Interviewer: The target is a transposase, or possibly one domain of it, with this sequence: MNSIPVPHRIGEPQVQADFAPGTLDERLVDRLSRFLEEAEPVLFSPGTVPDPFSDSQDMFVRVGIMTDGTWVWQLAWADYVKYHRVAPPSEFLDHIISLNFTAPELTIERTLEIAEAEGLPLPE

The starting design is a 68-residue minibinder: MDEFYELLDKAKKRGIDTLFSEKMIEKIYKKQEIIEKINSEDEKLKKAKNMVESMYKNVIERLKSLLQ

Here is the predicted structure of the unmutated complex.
């Protein structure tokens, strides 16, 4: 079990919880991982950090904050899904299913509003 | 002239998976085009320009990192 940041609705508190590999239906892996990485970036880093689900020290996950206008999640969740089949919280997965795995395009103004609501740093 | 496409070409020739960077740059270019049509000097527009410029720089740095 690895404690990682939980996807949350905009304005809800940021928490960490334990998640397990191999819990996501294999048939959902590609569609879900694509949704998670193709949504709107709020904060994007060029770097990576060690993969918490990997036993080897040479696996890495991406760093960033993503949104679909309703939820916020770390970009690393796309990697957790793709490489480890980690199931996200069921209410988030149900939400993505209701969108038919298609993230809406957001305006830059809405993206700024979300960044400010989440207390994220904005570049000067 | 765009540095992104020069780095993209090098990355593809090395067999690096570039799809994420390609999708990200598409979002950035769309926002740049909209922002460039606005002739306002308000603080929200300045923040929007800075945000998009930062994202572009970070995509460039990611491709450079993958090429090392």
């Amino acid at each position: 079990m690895n404690s990682i940041p939980v996807p949350h609705r905009i304005g809800e508190p940021q928490v960490q919880a334990d998640f397990a590999p191999g819990t996501l239906d294999e048939r959902l892996v590609d569609r879900l991982s694509r949704f998670l990485e193709e949504a709107e970036p709020v904060l994007f880093s060029p770097g990576t950090v060690p993969d918490p689900f990997s036993d080897s020290q040479d696996m890495f996950v991406r760093v960033g904050i993503m949104t679909d206008g309703t939820w916020v999640w770390q970009l690393a969740w796309a990697d957790y899904v793709k490489y480890h089949r980690v199931a996200p919280p069921s209410e988030f997965l149900d939400h993505i299913i209701s969108l038919n795995f298609t993230a809406p395009e957001l305006t830059i103004e809405r993206t700024l509003e979300i960044a400010e609501a989440e207390g994220l740093p904005l570049p000067e | 002239m765009d540095e992104f496409y020069e780095l993209l070409d090098k990355a593809k020739k090395r067999g690096i998976d570039t799809l994420f960077s390609e999708k990200m740059i598409e979002k950035i270019y769309k926002k740049q085009e909209i922002i460039e049509k606005i002739n306002s000097e308000d603080e929200k527009l300045k923040k929007a320009k800075n945000m998009v410029e930062s994202m572009y720089k970070n995509v460039i740095e990611r491709l450079k990192s993958l090429l090392q």

Where do the two meet?

Designer: Every structure and outcome here is a computed prediction, untested by experiment. The binder uses its second and third helices. The second runs past the target's acidic Glu37, Glu38, Glu40 and Glu105. The third covers a target strand bearing Pro41, Val42 and Phe44, the loop residues Pro46 and Pro123, and a helix bearing Ile108, Leu112 and Glu116.

Interviewer: What does F20Y do in the binder's second helix?

Designer: It is predicted to impair binding, so the starting design remains the running best. Binder Phe20 rests against target Glu37, Phe44, Arg62 and Leu75. Tyrosine loses the contact with target Arg62, and the binder's own Arg62 leaves target Phe44. Binder Lys23 gains a salt bridge to target Glu38 but nears the positive Arg34. The added hydroxyl may disturb packing in this setting.

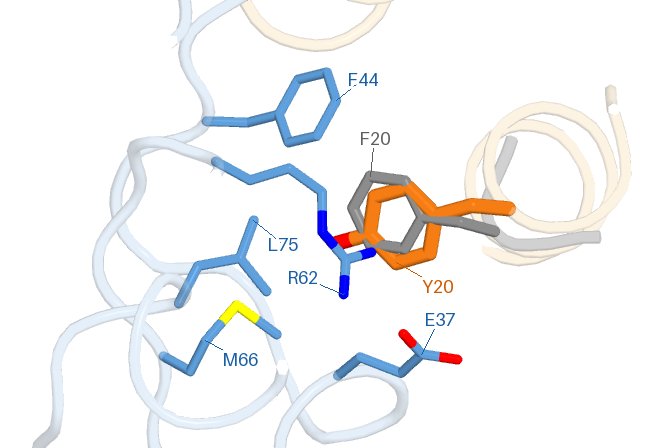
F20Y, with the old side chain gray, the new one orange, and target Glu37, Phe44, Arg62 and Leu75 blue. Here and below, any dashes link polar atoms that lie close in one sampled model; the discussion ignores those that don't recur across predictions.

Interviewer: And S65I, in the third helix?

Designer: The modelled interface improves, and this becomes the running best. Binder Ser65 has no lasting contact with the target, whereas isoleucine reaches target Pro46. Binder Arg62 also gains a hydrogen bond to that proline's backbone. A larger nonpolar side chain probably suits the proline ring.

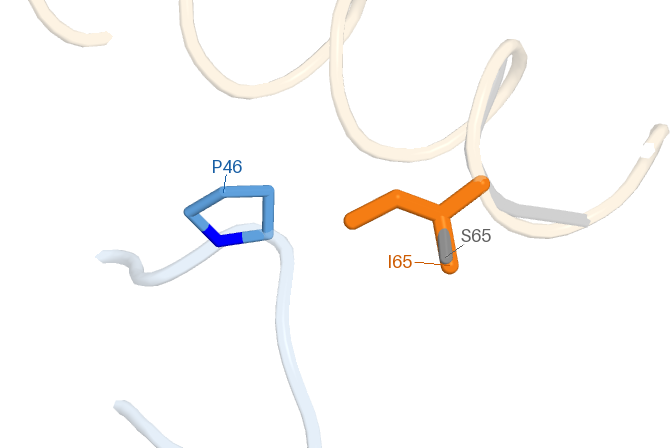
S65I beside target Pro46.

Interviewer: What about K23R?

Designer: Predicted affinity hardly changes, so the edit is left out. Binder Lys23 lies against target Glu38. Arginine keeps that contact and forms salt bridges to Glu37 and Glu38, but also approaches target Arg34. Attraction and repulsion may roughly cancel.

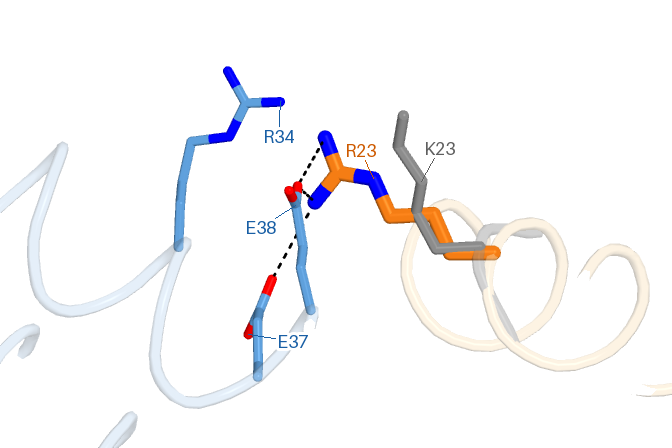
K23R with target Arg34, Glu37 and Glu38.

Interviewer: How does K31L+E61D fare?

Designer: That design is far less likely to bind, by the model, and is dropped. Leucine at binder position 31 still touches target Ile108 but cannot make lysine's salt bridge to Glu40. Binder Asp61 touches target Pro46 as the glutamate does. Packing on target Val42 and Phe44 also thins. Losing the partner for Glu40 is a plausible cause, though the edits are not separated.

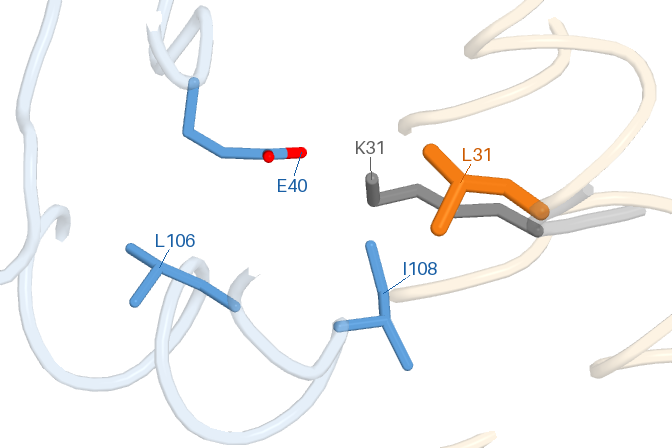
K31L with target Glu40, Leu106 and Ile108.

Interviewer: What happens with K31H?

Designer: Predicted affinity increases, and the edit is carried forward. Histidine replaces the salt bridge to target Glu40 with a hydrogen bond while staying against Ile108. Binder Lys27 now touches Glu40 too, although binder Met24 leaves target Phe44. A polar ring seems to suit a spot between an acid and a hydrophobic side chain.

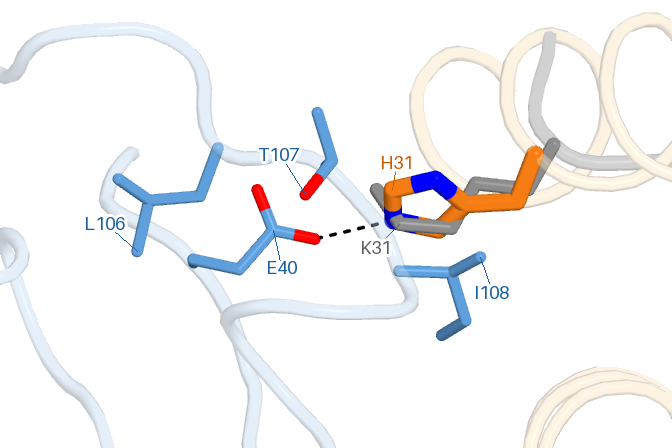
K31H with target Glu40, Thr107 and Ile108.

Interviewer: And R62E, on the binder?

Designer: It is predicted to destabilize the complex, so arginine stays. Both side chains lie against target Phe44 and Pro46, but the hydrogen bond moves from the backbone of Pro46 to that of Gly47. That shift, or extra negative charge facing an acidic target, may be responsible.

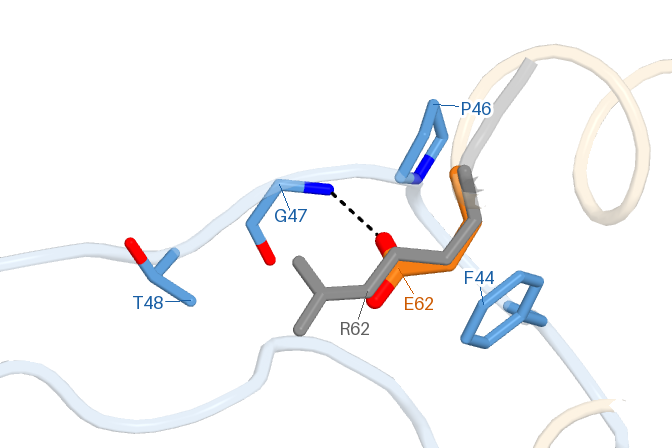
R62E with target Phe44, Pro46 and Gly47.

Interviewer: What comes of N50M+N58Y?

Designer: Predicted affinity decreases sharply, and neither edit is kept. In the running best, binder Asn50 touches target Pro123 and hydrogen-bonds to the backbone of Glu124. Binder Asn58 bonds to the backbone of target Phe44 and touches Pro46. The edited binder cannot be placed reliably, so its contacts are unknown. Lost hydrogen bonds or added bulk could matter at either position.

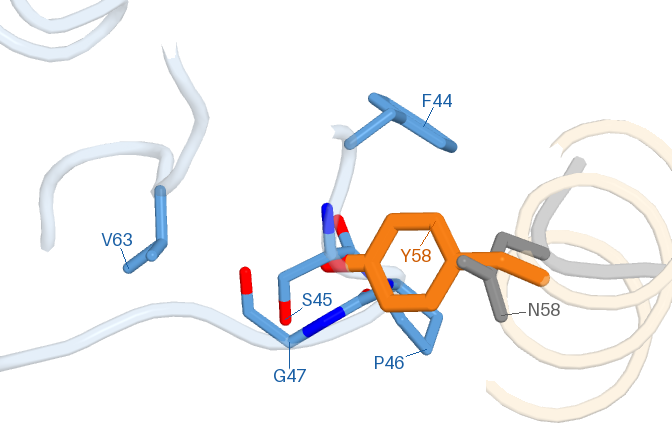
N58Y laid onto the earlier design's pose, with target Phe44, Ser45 and Pro46.

Interviewer: What does M55L do?

Designer: This edit is predicted to stabilize the complex and joins the running best. Binder Met55 sits on Pro41 and Val42 of the target strand, while leucine sits on Pro41 and Leu43. Binder Met24 regains target Phe44, though binder Lys27 loses a hydrogen bond to the backbone of target Ala39. The branched, less flexible leucine may fit the strand more snugly.

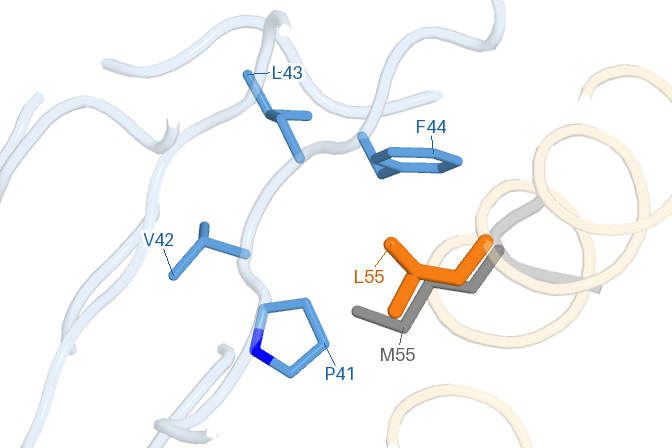
M55L with target Pro41, Val42, Leu43 and Phe44.

Interviewer: How about K23D?

Designer: By the model, the design is much less likely to bind, so lysine stays. Binder Lys23 rests on target Glu38, and with aspartate no dependable arrangement of the complex emerges. An acid beside target Glu37 and Glu38 would presumably be repelled.

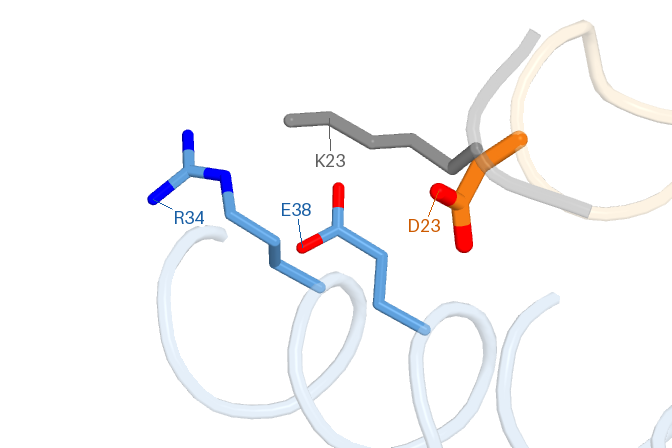
K23D with target Arg34 and Glu38.

Interviewer: And S21L+K44R?

Designer: Together they are predicted to improve binding, and both are carried forward. Binder Ser21 makes no consistent contact, but leucine reaches target Phe44. Binder Lys44 only grazes target Leu112 and Glu113, whereas arginine lies on Leu112 and forms salt bridges to Glu109 and Glu116. Binder Lys27 leaves target Pro41. Either the nonpolar contact or the charge pairing could account for the gain, or both.

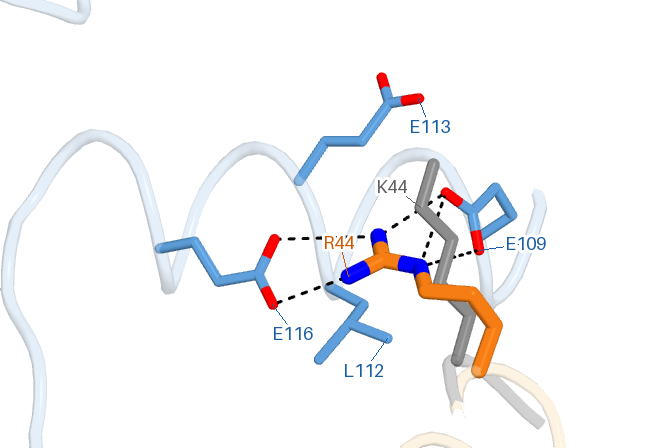
K44R with target Glu109, Leu112, Glu113 and Glu116.

Interviewer: What is the effect of K27I?

Designer: The modelled interface deteriorates badly, and the edit is dropped. Binder Lys27 hydrogen-bonds to the backbone of target Glu38 and lies along Ala39 and Glu40. With isoleucine, the binder's placement is too uncertain to describe. A short nonpolar side chain is probably a poor match for this acidic stretch.

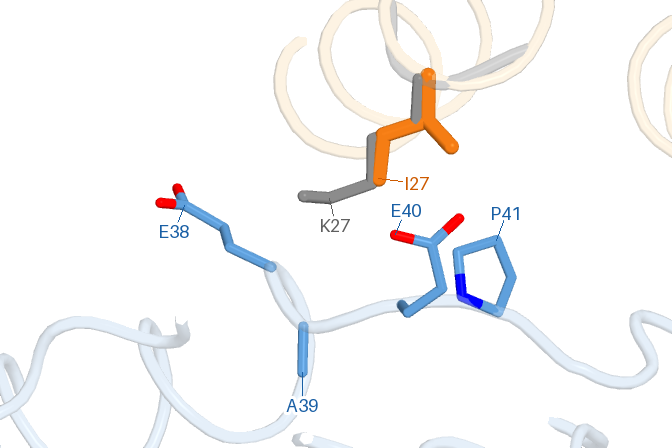
K27I laid onto the earlier design's pose, with target Glu38, Ala39, Glu40 and Pro41.

Interviewer: What about N58S?

Designer: The design is about as likely to bind, by the model, and asparagine stays. Serine preserves the hydrogen bond to the backbone of target Phe44 and the packing against that residue, giving up Pro46. A small polar side chain appears sufficient here.

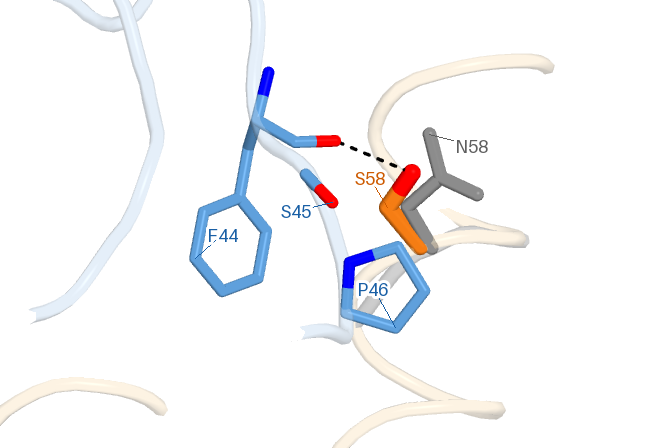
N58S with target Phe44, Ser45 and Pro46.

Interviewer: How does V52Y turn out?

Designer: Predicted affinity stays about level, so the running best stands. Binder Val52 touches target Ile108, while tyrosine instead hydrogen-bonds to Glu40. Binder Ile34 and Leu55 pick up target Ile108 and Phe44 respectively, but binder Ala48 and Met51 lose hydrophobic contacts. It looks like an even trade.

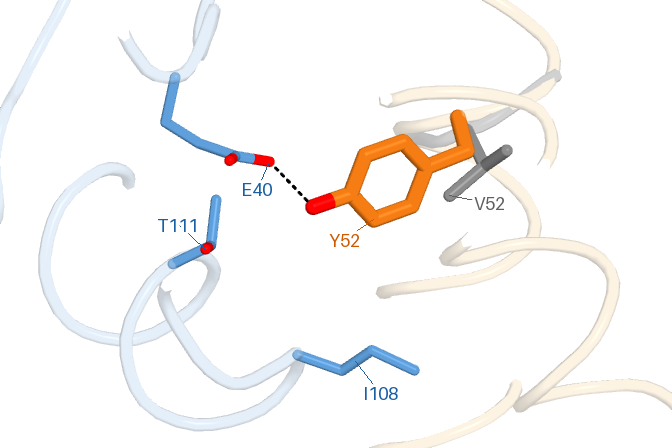
V52Y with target Glu40, Ile108 and Thr111.

Interviewer: What does F20Y do on the present running best?

Designer: Here it has little predicted effect on binding, and phenylalanine stays. Tyrosine keeps target Glu37, Phe44 and Arg62 but loses Leu75. Elsewhere, binder Asp17 gains a salt bridge to target Lys82, and binder Met24 reaches target Met66. The contrast with the earlier design suggests that the hydroxyl's cost depends on its surroundings.

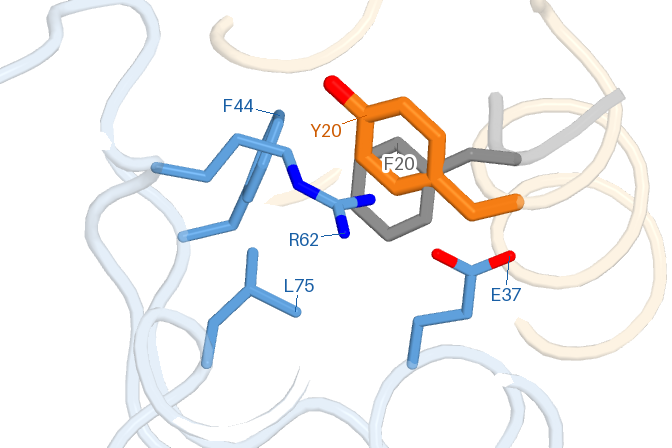
F20Y with target Glu37, Phe44, Arg62 and Leu75.

Interviewer: And I65M?

Designer: The modelled interface is essentially unchanged, so isoleucine remains. Both side chains rest on target Pro46, which suggests that nonpolar contact matters more there than exact shape.

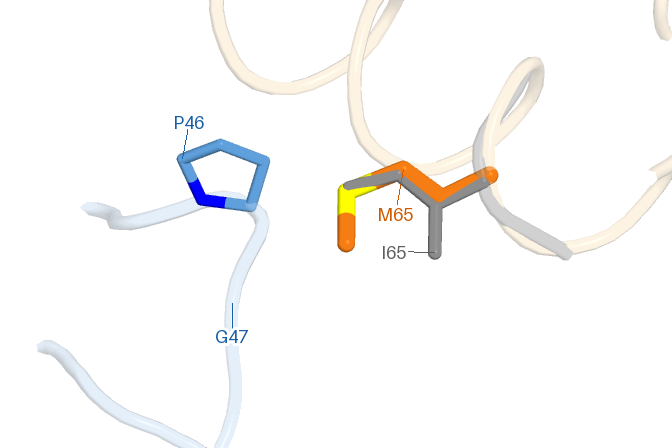
I65M with target Pro46 and Gly47.

Interviewer: What happens with E61I?

Designer: The complex is predicted to be about as stable, and the edit is not kept. Isoleucine touches target Pro46 just as binder Glu61 does, so the charge seems dispensable.

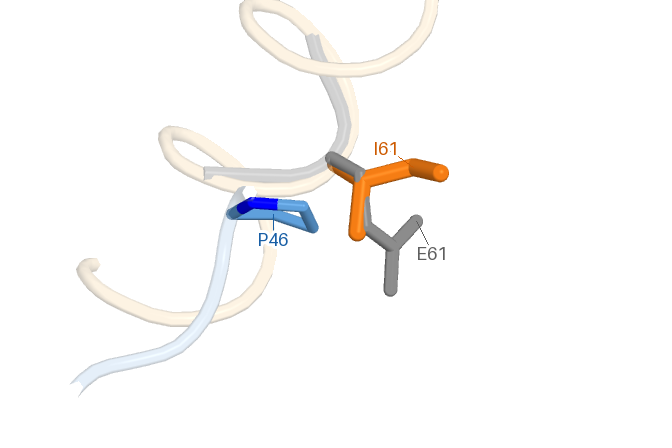
E61I beside target Pro46.

Interviewer: How does K27R fare?

Designer: Predicted affinity holds roughly steady, and lysine stays. Arginine retains lysine's contacts and adds hydrogen bonds to the backbones of target Ala39, Ala103 and Pro104, a salt bridge to Glu40, and contact with Pro41. The contacts alone do not explain why this brings no gain.

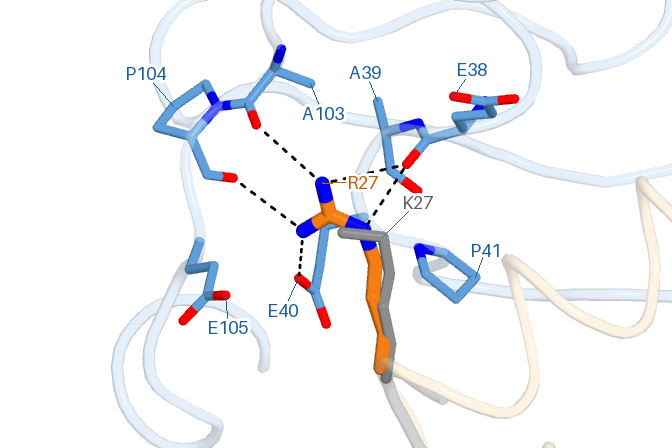
K27R with target Glu38, Ala39, Glu40, Ala103 and Pro104.

Interviewer: And K27N?

Designer: It is predicted to impair binding severely and is dropped. Asparagine hydrogen-bonds to target Glu40, but loses lysine's bond to the Glu38 backbone and its packing along Ala39 and Glu40. Taken with isoleucine and arginine, this suggests the position needs length and positive charge, with polarity alone falling short.

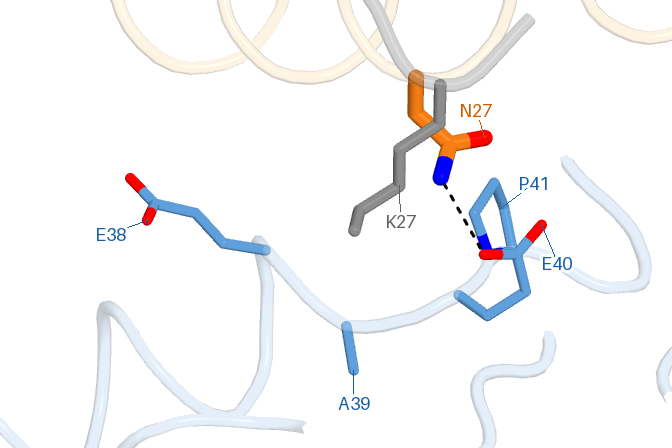
K27N with target Glu38, Ala39, Glu40 and Pro41.

Interviewer: What about K23V+R62K?

Designer: The modelled interface is about as good as before, and neither edit is kept. Binder Val23 touches target Glu38 as lysine does. Binder Lys62 reproduces arginine's packing on target Phe44 and Pro46 and its hydrogen bond to the Pro46 backbone. In this pairing, at least, position 23 appears not to need a positive charge.

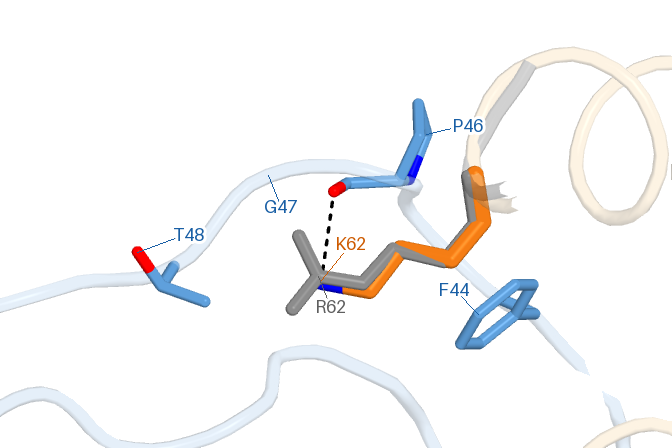
R62K with target Phe44, Pro46, Gly47 and Thr48.

Interviewer: Which design is best overall?

Designer: The one carrying S21L+K31H+K44R+M55L+S65I. Its predicted affinity is far higher than the starting design's, and its interface is modelled with confidence. Its sequence is: MDEFYELLDKAKKRGIDTLFLEKMIEKIYKHQEIIEKINSEDERLKKAKNMVESLYKNVIERLKILLQ

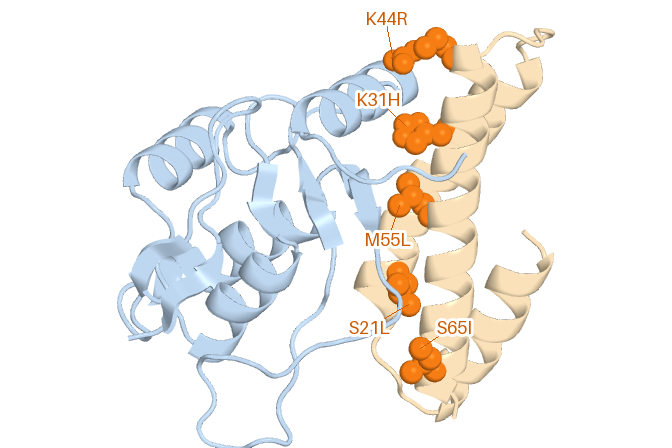
The whole final complex, with the target pale blue, the binder pale orange, and side chains that differ from the start as orange spheres.

Interviewer: What does this target want from a binder?

Designer: The predictions favor nonpolar cover for the target's strand and the loop after it. Binder Phe20, Leu21, Met24 and Val59 gather around target Phe44, binder Leu55 covers target Pro41 and Leu43, and isoleucine or methionine at 65 meets target Pro46. Binder Ala48, Met51 and Val52 cover the target helix around Ile108 and Leu112.

They also favor partners for the target's acids: lysine or arginine at binder position 27, and histidine at 31, which can bond to target Glu40 while touching Ile108. Arginine at 44 pairs with target Glu109 and Glu116, though its benefit is seen only alongside binder Leu21. For hydrogen bonds to the target backbone, a small polar residue suits position 58 and a positive one suits 62.

The predictions disfavor aspartate at 23, glutamate at 62, and shorter uncharged residues at 27, as well as the pairs K31L+E61D and N50M+N58Y. Tyrosine at 20 or 52 offers no modelled advantage, and extra contacts alone do not guarantee higher predicted affinity.